Target: Nudix hydrolase domain-containing protein from Alteromonadaceae, MDKTTFFSRFHCQTARHSEPDYPLRHSARQAAVMMTLFGEDELEMLFTVRASHLRHHGGQISFPGGGREPADSDLLATALRECEEEIALPASHITPVGQLSPYKTISGFEVTPFIGWTAQLPALNADPSEVESIFSVPLAHLIHPANQHVHWVNRHGRDFPIYFIPWTDKLIWGATAAFIRNLSHLLRV
Starting binder, a nanobody numbered sequentially from its first residue: QVQLQESGGGLVQAGGSLRLSCAASGSLSDFDLLGWYRQAPGKQRELVAVINIDYPYYADSVKGRFTISRDNAKNTVYLQMDSLRPEDTAVYYCNARVDDWDEPAYWGQGTQVTVSS

Predicted structure:
Amino acid sequence: MDKTTFFSRFHCQTARHSEPDYPLRHSARQAAVMMTLFGEDELEMLFTVRASHLRHHGGQISFPGGGREPADSDLLATALRECEEEIALPASHITPVGQLSPYKTISGFEVTPFIGWTAQLPALNADPSEVESIFSVPLAHLIHPANQHVHWVNRHGRDFPIYFIPWTDKLIWGATAAFIRNLSHLLRV
Amino acid sequence: QVQLQESGGGLVQAGGSLRLSCAASGSLSDFDLLGWYRQAPGKQRELVAVINIDYPYYADSVKGRFTISRDNAKNTVYLQMDSLRPEDTAVYYCNARVDDWDEPAYWGQGTQVTVSS
Repeated sequence: MDKTTFFSRFHCQTARHSEPDYPLRHSARQAAVMMTLFGEDELEMLFTVRASHLRHHGGQISFPGGGREPADSDLLATALRECEEEIALPASHITPVGQLSPYKTISGFEVTPFIGWTAQLPALNADPSEVESIFSVPLAHLIHPANQHVHWVNRHGRDFPIYFIPWTDKLIWGATAAFIRNLSHLLRV
Repeated sequence: QVQLQESGGGLVQAGGSLRLSCAASGSLSDFDLLGWYRQAPGKQRELVAVINIDYPYYADSVKGRFTISRDNAKNTVYLQMDSLRPEDTAVYYCNARVDDWDEPAYWGQGTQVTVSS
């Protein structure tokens, strides 16, 4: 999918699809992630592999992101700050495109995915304390229904879908895959 | 806290087979994804196989040769490795995860698999 098609479809939608998520048990802690697209003719999306020595999420595939801090003016500022901290991608290189519906996690986060675009990806530098590696996946692969697998689990008597998107030797799954599935619904003709 | 303990590693000739086991100290049903990763010397840890309840996923390099399975009654995850190659030589790690943006991943200590030519 090229940039022009992406922007046209993303901005022309009047209703947003939301994958099932978890009811919040407490006041939600706010978080944001940045789903960064790059290129022009064949858009690709950036991902991180979390550093393997982290007690939480070690080896997990995710978007740059984190919890809102008091100094963040809004959740977009959170997403942009986390991009610069984790992968050295400056806010000045990212054109904000929009956001997806917030997603509630079982641990009590409300995560807002933001969409960003850049024509040319600068040299990236993973912060080794947070990120093991950075990779990209073609947007066309991510949004193709044949590459999105679903498995239903039962939790406390309620069924929840868990999504999986294989790519080479990597597996994008769970909340990260749910964000991509929400995006894919906005991009369908 | 769940503890994961791998076993079944060792030395095997190319073309041979090995079965790895991962015993969990708690119920496997508490997890959304169970699996095996491996790390060869000087390389990054890579996915080998994962299973969500009954739905397995395999890395392309092992597809058709390896089979992941689980036994909930024994709280054990298995990796059957057939048609082994020298490139499969690595430390194999068991992994358990919950589908949550901020929940911990649980790792075993690893078991060495060495495939001789």
All structures and binding outcomes here come from computation, not measurement, and any of them could be mistaken.

The first mutant, D32Q+N52I, was about level with the template in predicted affinity, so the template stayed as it was. D32, in CDR1, had formed a salt bridge with the target's R155 and touched I162 and W173. Q32 kept the last two contacts but, being neutral, not the salt bridge. In CDR2, N52 had hydrogen-bonded to the target's H151; I52 could not, and lay against I162 and F164 instead. The binder's D54 picked up a hydrogen bond to H151, which may have offset part of the loss.

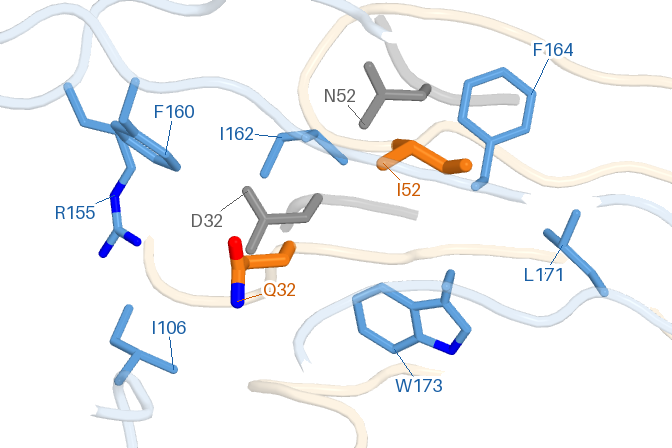
D32Q+N52I in close-up, with the old side chains gray, the new ones orange and target residues including R155, I162, F164 and W173 blue. Only one of the repeated predictions is pictured each time, with dashes for its possible hydrogen bonds; the description keeps to bonds found in a majority of the models.

The next mutant, Y57H+V98I, left predicted binding essentially unchanged, and neither change was kept. Y57 sits in CDR2, where it rested against the target's P166 and L171, and H57 held both contacts. Histidine is smaller than tyrosine but still a flat aromatic ring, which probably suits this nonpolar patch. V98, in CDR3, had only loose contact with the target's R155 and W173, and the slightly larger I98 did no more.

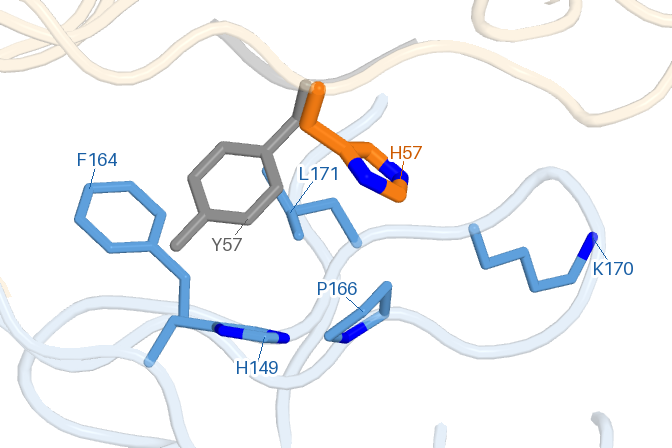
Y57H in close-up, beside the target's F164, P166 and L171.

L33V+Y57D was a far poorer predicted binder, and the template was retained. L33, in CDR1, had been in contact with the target's F164 and W173, and Y57 with P166 and L171. The model could not place this mutant reliably, so its new contacts can't be read. A negative charge at 57 would be expected to sit badly against proline and leucine, but V33 also shortened a nonpolar side chain, and the two effects can't be separated.

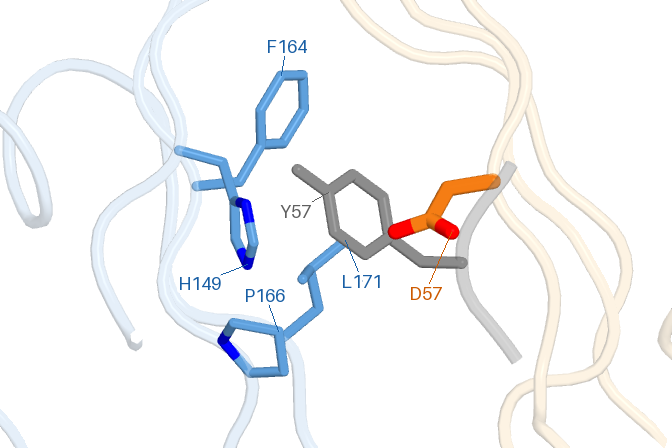
Y57D in close-up, near the target's F164, P166 and L171.

With N52T+Y55S, two neighboring CDR2 positions changed, and predicted affinity stayed about the same; the template did not move. T52 still touched the target's H151 and F164 but lost the hydrogen bond to H151. S55 kept contact with H151 and gave up H149. Y57 also lost P166 and L171, while the binder's V50 gained L171 and D100 gained a hydrogen bond to the backbone of I106. Those gains may have balanced the losses.

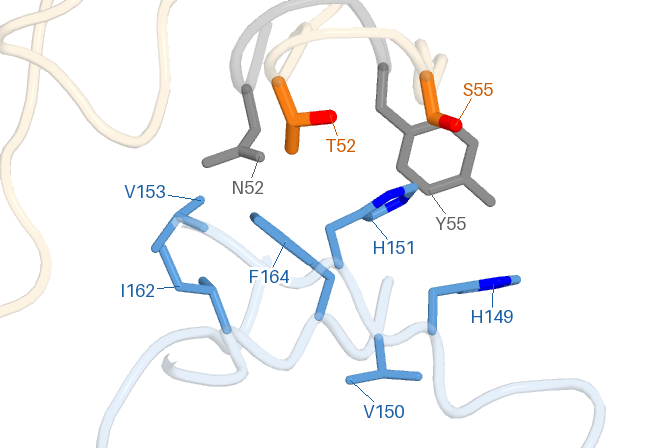
N52T+Y55S in close-up, with the target's H149, H151 and F164.

Y57N+D99R+D102N underperformed the template in silico by a wide margin and was dropped. In CDR3, D99 had touched the target's W173 and G174, and its side chain had hydrogen-bonded to the backbone of A175. D102 had lain against F109, with its backbone hydrogen-bonded to H57. No trustworthy pose came back for the mutant. D99R replaced a short negative side chain with a long positive one, a plausible source of trouble, though the other two changes may have contributed.

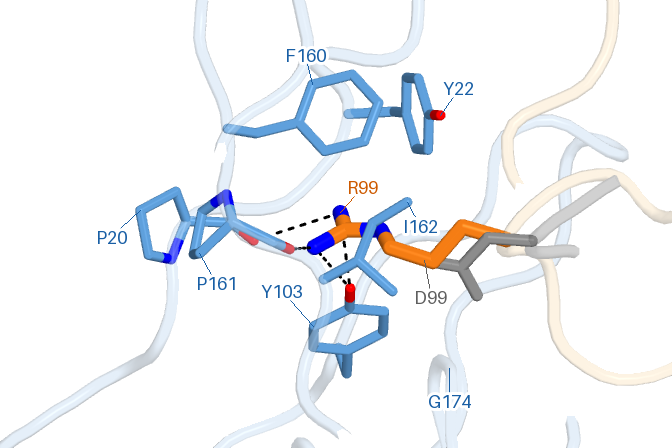
D99R in close-up, among target residues including Y22, F160, I162 and G174.

For D32L+Y57N, predicted binding was weaker, and the template was unchanged. L32 lost the salt bridge to the target's R155 and the contact with W173, keeping I162 and adding I106. N57 held on to L171 but not P166. The whole pose shifted, and D99 exchanged its contacts at W173, G174 and A175 for a hydrogen bond to the backbone of I106. Q32 had been tolerated earlier, so a polar side chain may be what matters at 32, but Y57N clouds that reading.

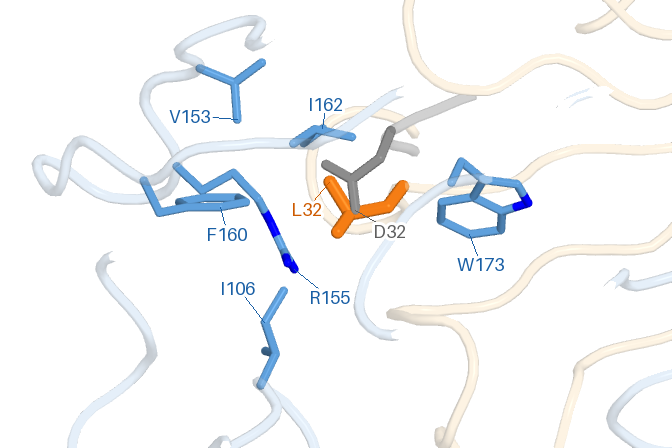
D32L in close-up, near the target's I106, R155, I162 and W173.

R97Q+E103S, both in CDR3, was a better predicted binder than the template and became the new template. R97 had hydrogen-bonded to the backbone of the target's G58 and touched Q60 and W173. Q97 kept W173 and hydrogen-bonded to it, but lost the other two. S103 no longer made the backbone hydrogen bond to H57 that E103 had, while V98 gained one to Q60 through its own backbone. Contacts were traded rather than simply added, so they don't explain the gain.

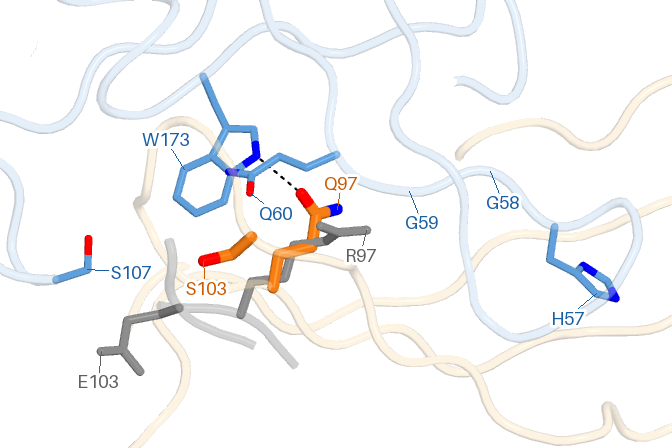
R97Q+E103S in close-up, with the target's H57, G58, Q60, S107 and W173.

Q97L+W101T, made on that template, gave much weaker predicted binding, and neither change was carried forward. In CDR3, W101 had been surrounded by the target's A31, V33, G65, G66, T105, F109 and V111, while Q97 hydrogen-bonded to W173. The mutant's pose was too uncertain to interpret. Threonine is far smaller than tryptophan and probably could not cover so broad a nonpolar surface. L97 would also lose the hydrogen bond, so the blame can't be assigned with certainty.

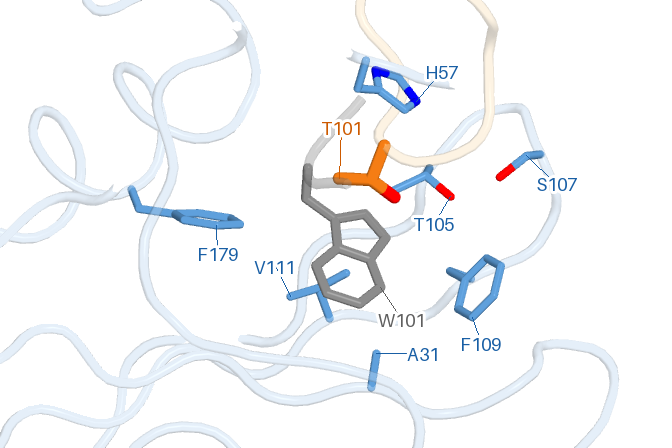
W101T in close-up, with target residues including A31, T105, F109 and V111.

P56I+D102G outperformed the template in silico, and both changes were carried forward. P56, in CDR2, had no steady contact with the target, and nor did I56. D102 had by then formed a salt bridge with the target's R50, which G102 gave up, leaving only a loose approach to H57. Elsewhere, D32 regained I162, and Y55 reached H149 and F164, while V98 lost its backbone hydrogen bond to Q60. Losing a salt bridge would not normally help, and the contacts leave the improvement unexplained.

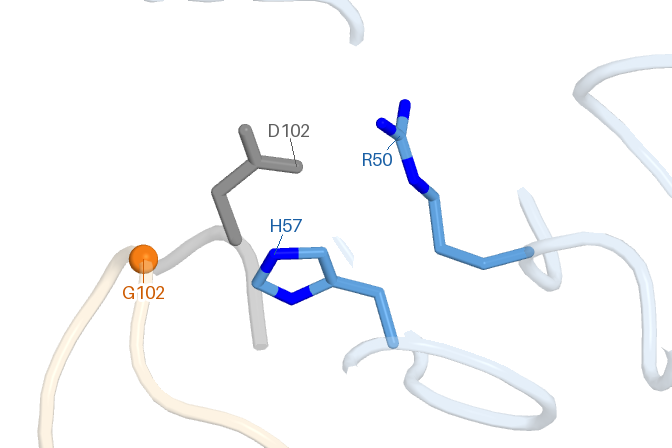
D102G in close-up, near the target's R50 and H57.

Y57G+G102R lowered predicted affinity, so the template stood. Y57 had been touching the target's P166 and hydrogen-bonding to the backbone of T168; G57, with no side chain, kept neither. R102 touched R50 and formed hydrogen bonds to the backbone of F63 and G65. Arginine placed beside the target's own arginine brings two positive charges together, which may have cost more than the new bonds returned. The loss of Y57 could equally account for the result.

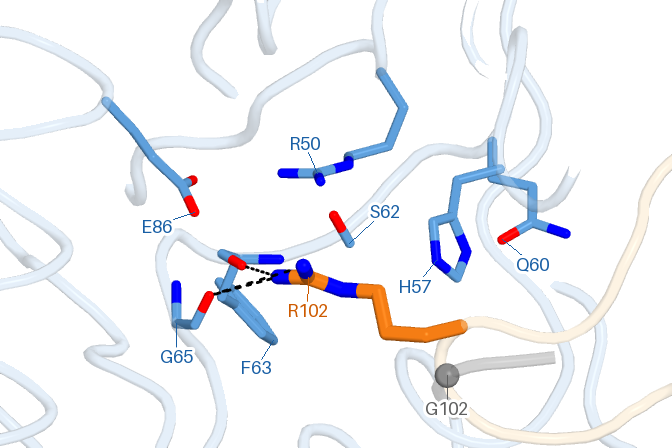
G102R in close-up, with target residues including R50, H57, F63 and G65.

The mutant Y55S+Q97R+W101Y was predicted to bind much more weakly, and the template was kept. It restored the original arginine at 97, replaced the Y55 that had been against the target's H149, H151 and F164, and put a smaller aromatic at 101. There W101 had touched A31, V33, G66, F109, V111 and F179. No dependable pose was available. Tyrosine is aromatic but smaller and more polar than tryptophan, so it may fill this site poorly, although three changes came together.

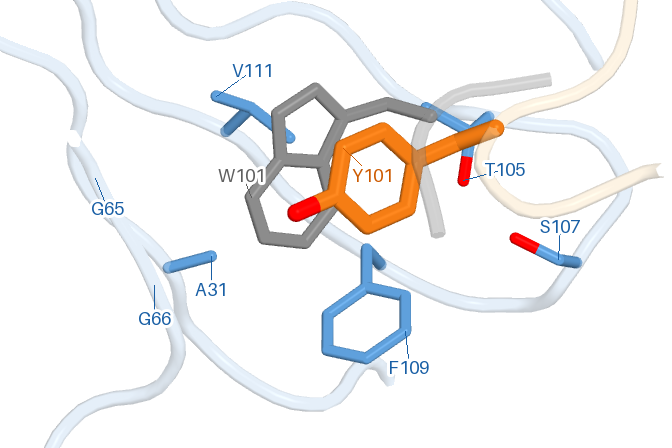
W101Y in close-up, with target residues including A31, G66, F109 and V111.

D100G+S103E+P104A, all in CDR3, came out roughly even with the template, which was left alone. D100's side chain had hydrogen-bonded to the target's T105 and S107 and to the backbone of I106 and S107. G100 has no such side chain, but its backbone hydrogen-bonded to T105 and S107, which may have limited the damage. E103 kept a backbone hydrogen bond to Q60, lost the one to H57 and touched S107. A104 made looser contact with H56 than P104 had.

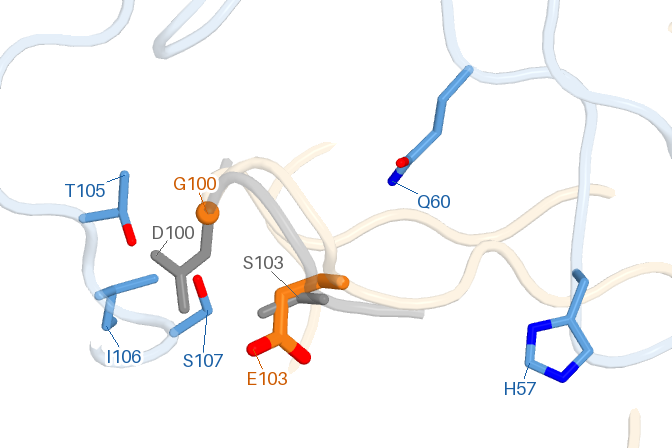
D100G+S103E in close-up, with the target's H57, Q60, T105, I106 and S107.

L33W+D99Q+P104V was a far poorer predicted binder, and none of it was kept. W33 actually touched more of the target than L33 had, adding L171 to F164 and W173. Q99, however, lost W173, G174 and the hydrogen bond to the backbone of A175, turning to Y22 and F160 instead. V104 had only loose contact with H57 and Q60. Glutamine is longer than aspartate and uncharged, which may explain why D99's contacts were not preserved, but W33's bulk is also suspect.

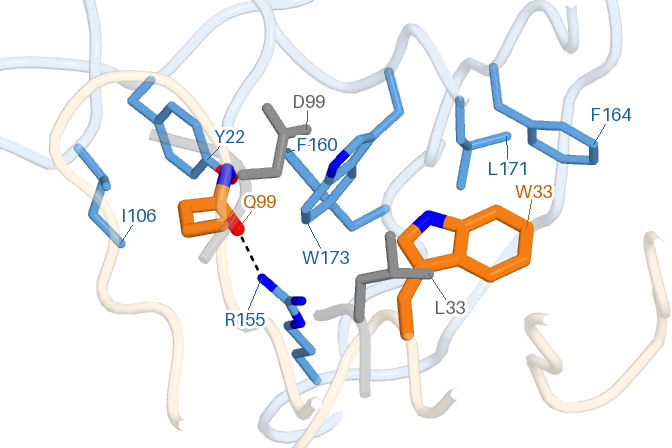
L33W+D99Q in close-up, with target residues including Y22, F160, F164, L171 and W173.

Y57E+D100E sharply reduced predicted affinity, and the template remained in place. E57 stayed near the target's P166 but lost the hydrogen bond to the backbone of T168. E100 lost every steady contact, including D100's hydrogen bonds to T105, I106 and S107. Glutamate carries the same charge as aspartate but is longer, so size may be the problem at 100, where G100 had been tolerated. The added charge at 57 is a competing explanation.

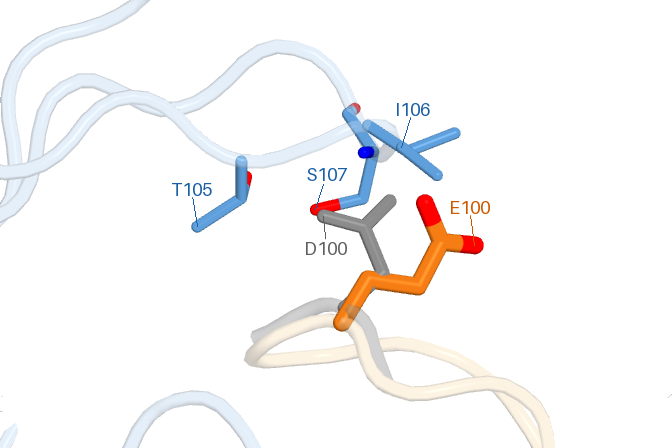
D100E in close-up, near the target's T105, I106 and S107.

In L33F+I53D+Y55T, one CDR1 and two CDR2 positions changed, and predicted binding was much weaker; the template held. L33 had been in contact with the target's F164 and W173, and Y55 with H149, H151 and F164, while I53 had no steady contact. The model was not confident of the mutant's pose. T55 gives up an aromatic ring that had touched three target residues, a likely loss, but the change at L33 may matter as much.

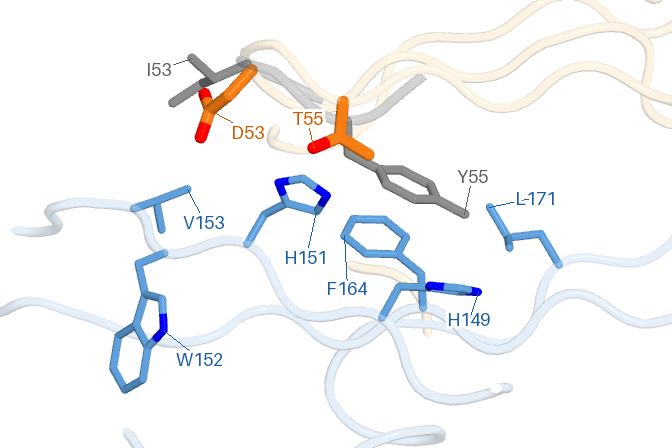
I53D+Y55T laid onto the earlier design's pose, with target residues including H149, H151, V153 and F164.

D100V+S103N was a poorer predicted binder, and the template was not updated. V100 kept only a loose contact with the target's Q60, losing D100's hydrogen bonds to T105, I106 and S107. N103 lost the backbone hydrogen bonds that S103 had made to H57 and Q60. W101 gained G65. Valine's side chain cannot hydrogen-bond, which probably hurt at a site where aspartate's had made several, though N103 was not tested separately.

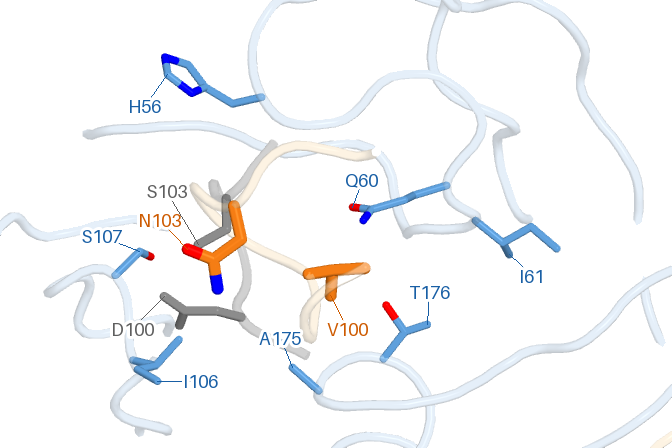
D100V+S103N in close-up, with target residues including Q60, I106, S107 and A175.

Y57H+V98I+S103N was a better predicted binder than the template and replaced it. H57 kept the target's P166 but lost the hydrogen bond to the backbone of T168. I98 came loosely near I106, R155 and W173. N103 kept a backbone hydrogen bond to Q60, Q97 gained a side-chain one, and D99 gained one through its backbone while losing W173, G174 and A175. D100 now touched W173. The added bonds to Q60 may have helped, but no single change can take the credit.

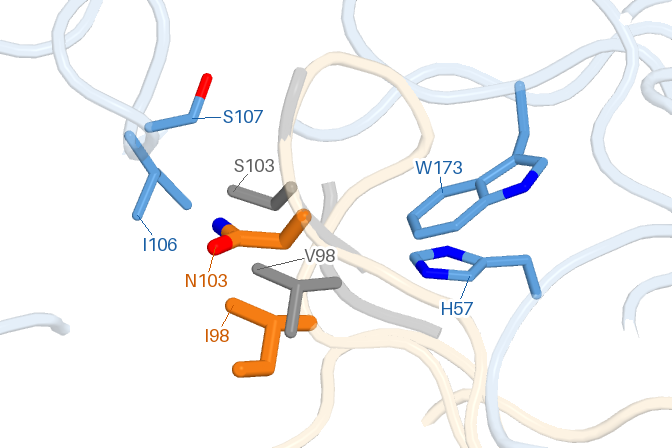
V98I+S103N in close-up, with the target's H57, I106, S107 and W173.

This last template is the best design overall, and by a large margin a stronger predicted binder than the starting one. It carries P56I+Y57H+R97Q+V98I+D102G+E103N.
Final design: QVQLQESGGGLVQAGGSLRLSCAASGSLSDFDLLGWYRQAPGKQRELVAVINIDYIHYADSVKGRFTISRDNAKNTVYLQMDSLRPEDTAVYYCNAQIDDWGNPAYWGQGTQVTVSS

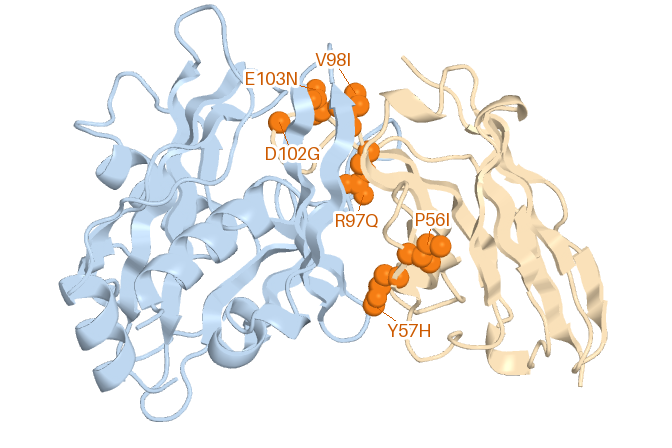
The whole final complex, with the target pale blue, the binder pale orange and the side chains that differ from the start shown as orange spheres.

The predictions favor a binder that keeps W101 against the target's A31, V33, F109 and V111. Threonine and tyrosine there both came with large losses, though never alone. L33 also looks worth keeping: valine, tryptophan and phenylalanine all appeared in much poorer mutants, again with other changes. Position 57 seems to want an aromatic ring near P166, either tyrosine or histidine; aspartate, glutamate, asparagine and glycine appeared only in weaker mutants.

Aspartate is the safer choice at 99 and 100. Arginine and glutamine at 99 came with large losses, as did glutamate at 100, while valine at 100 accompanied a smaller one and glycine was tolerated in its one test. At 32, a polar side chain near R155 is favored over leucine. Glutamine at 97 can hydrogen-bond to W173 or Q60, and is a better bet than leucine or a return to arginine. Position 102 accepts glycine, whereas arginine there faces the target's R50. Positions 52 and 103 are more forgiving, and 55 is unsettled, since serine was harmless in one mutant and part of a poor one in another. Most changes were tested in company, so these are leanings to check one at a time.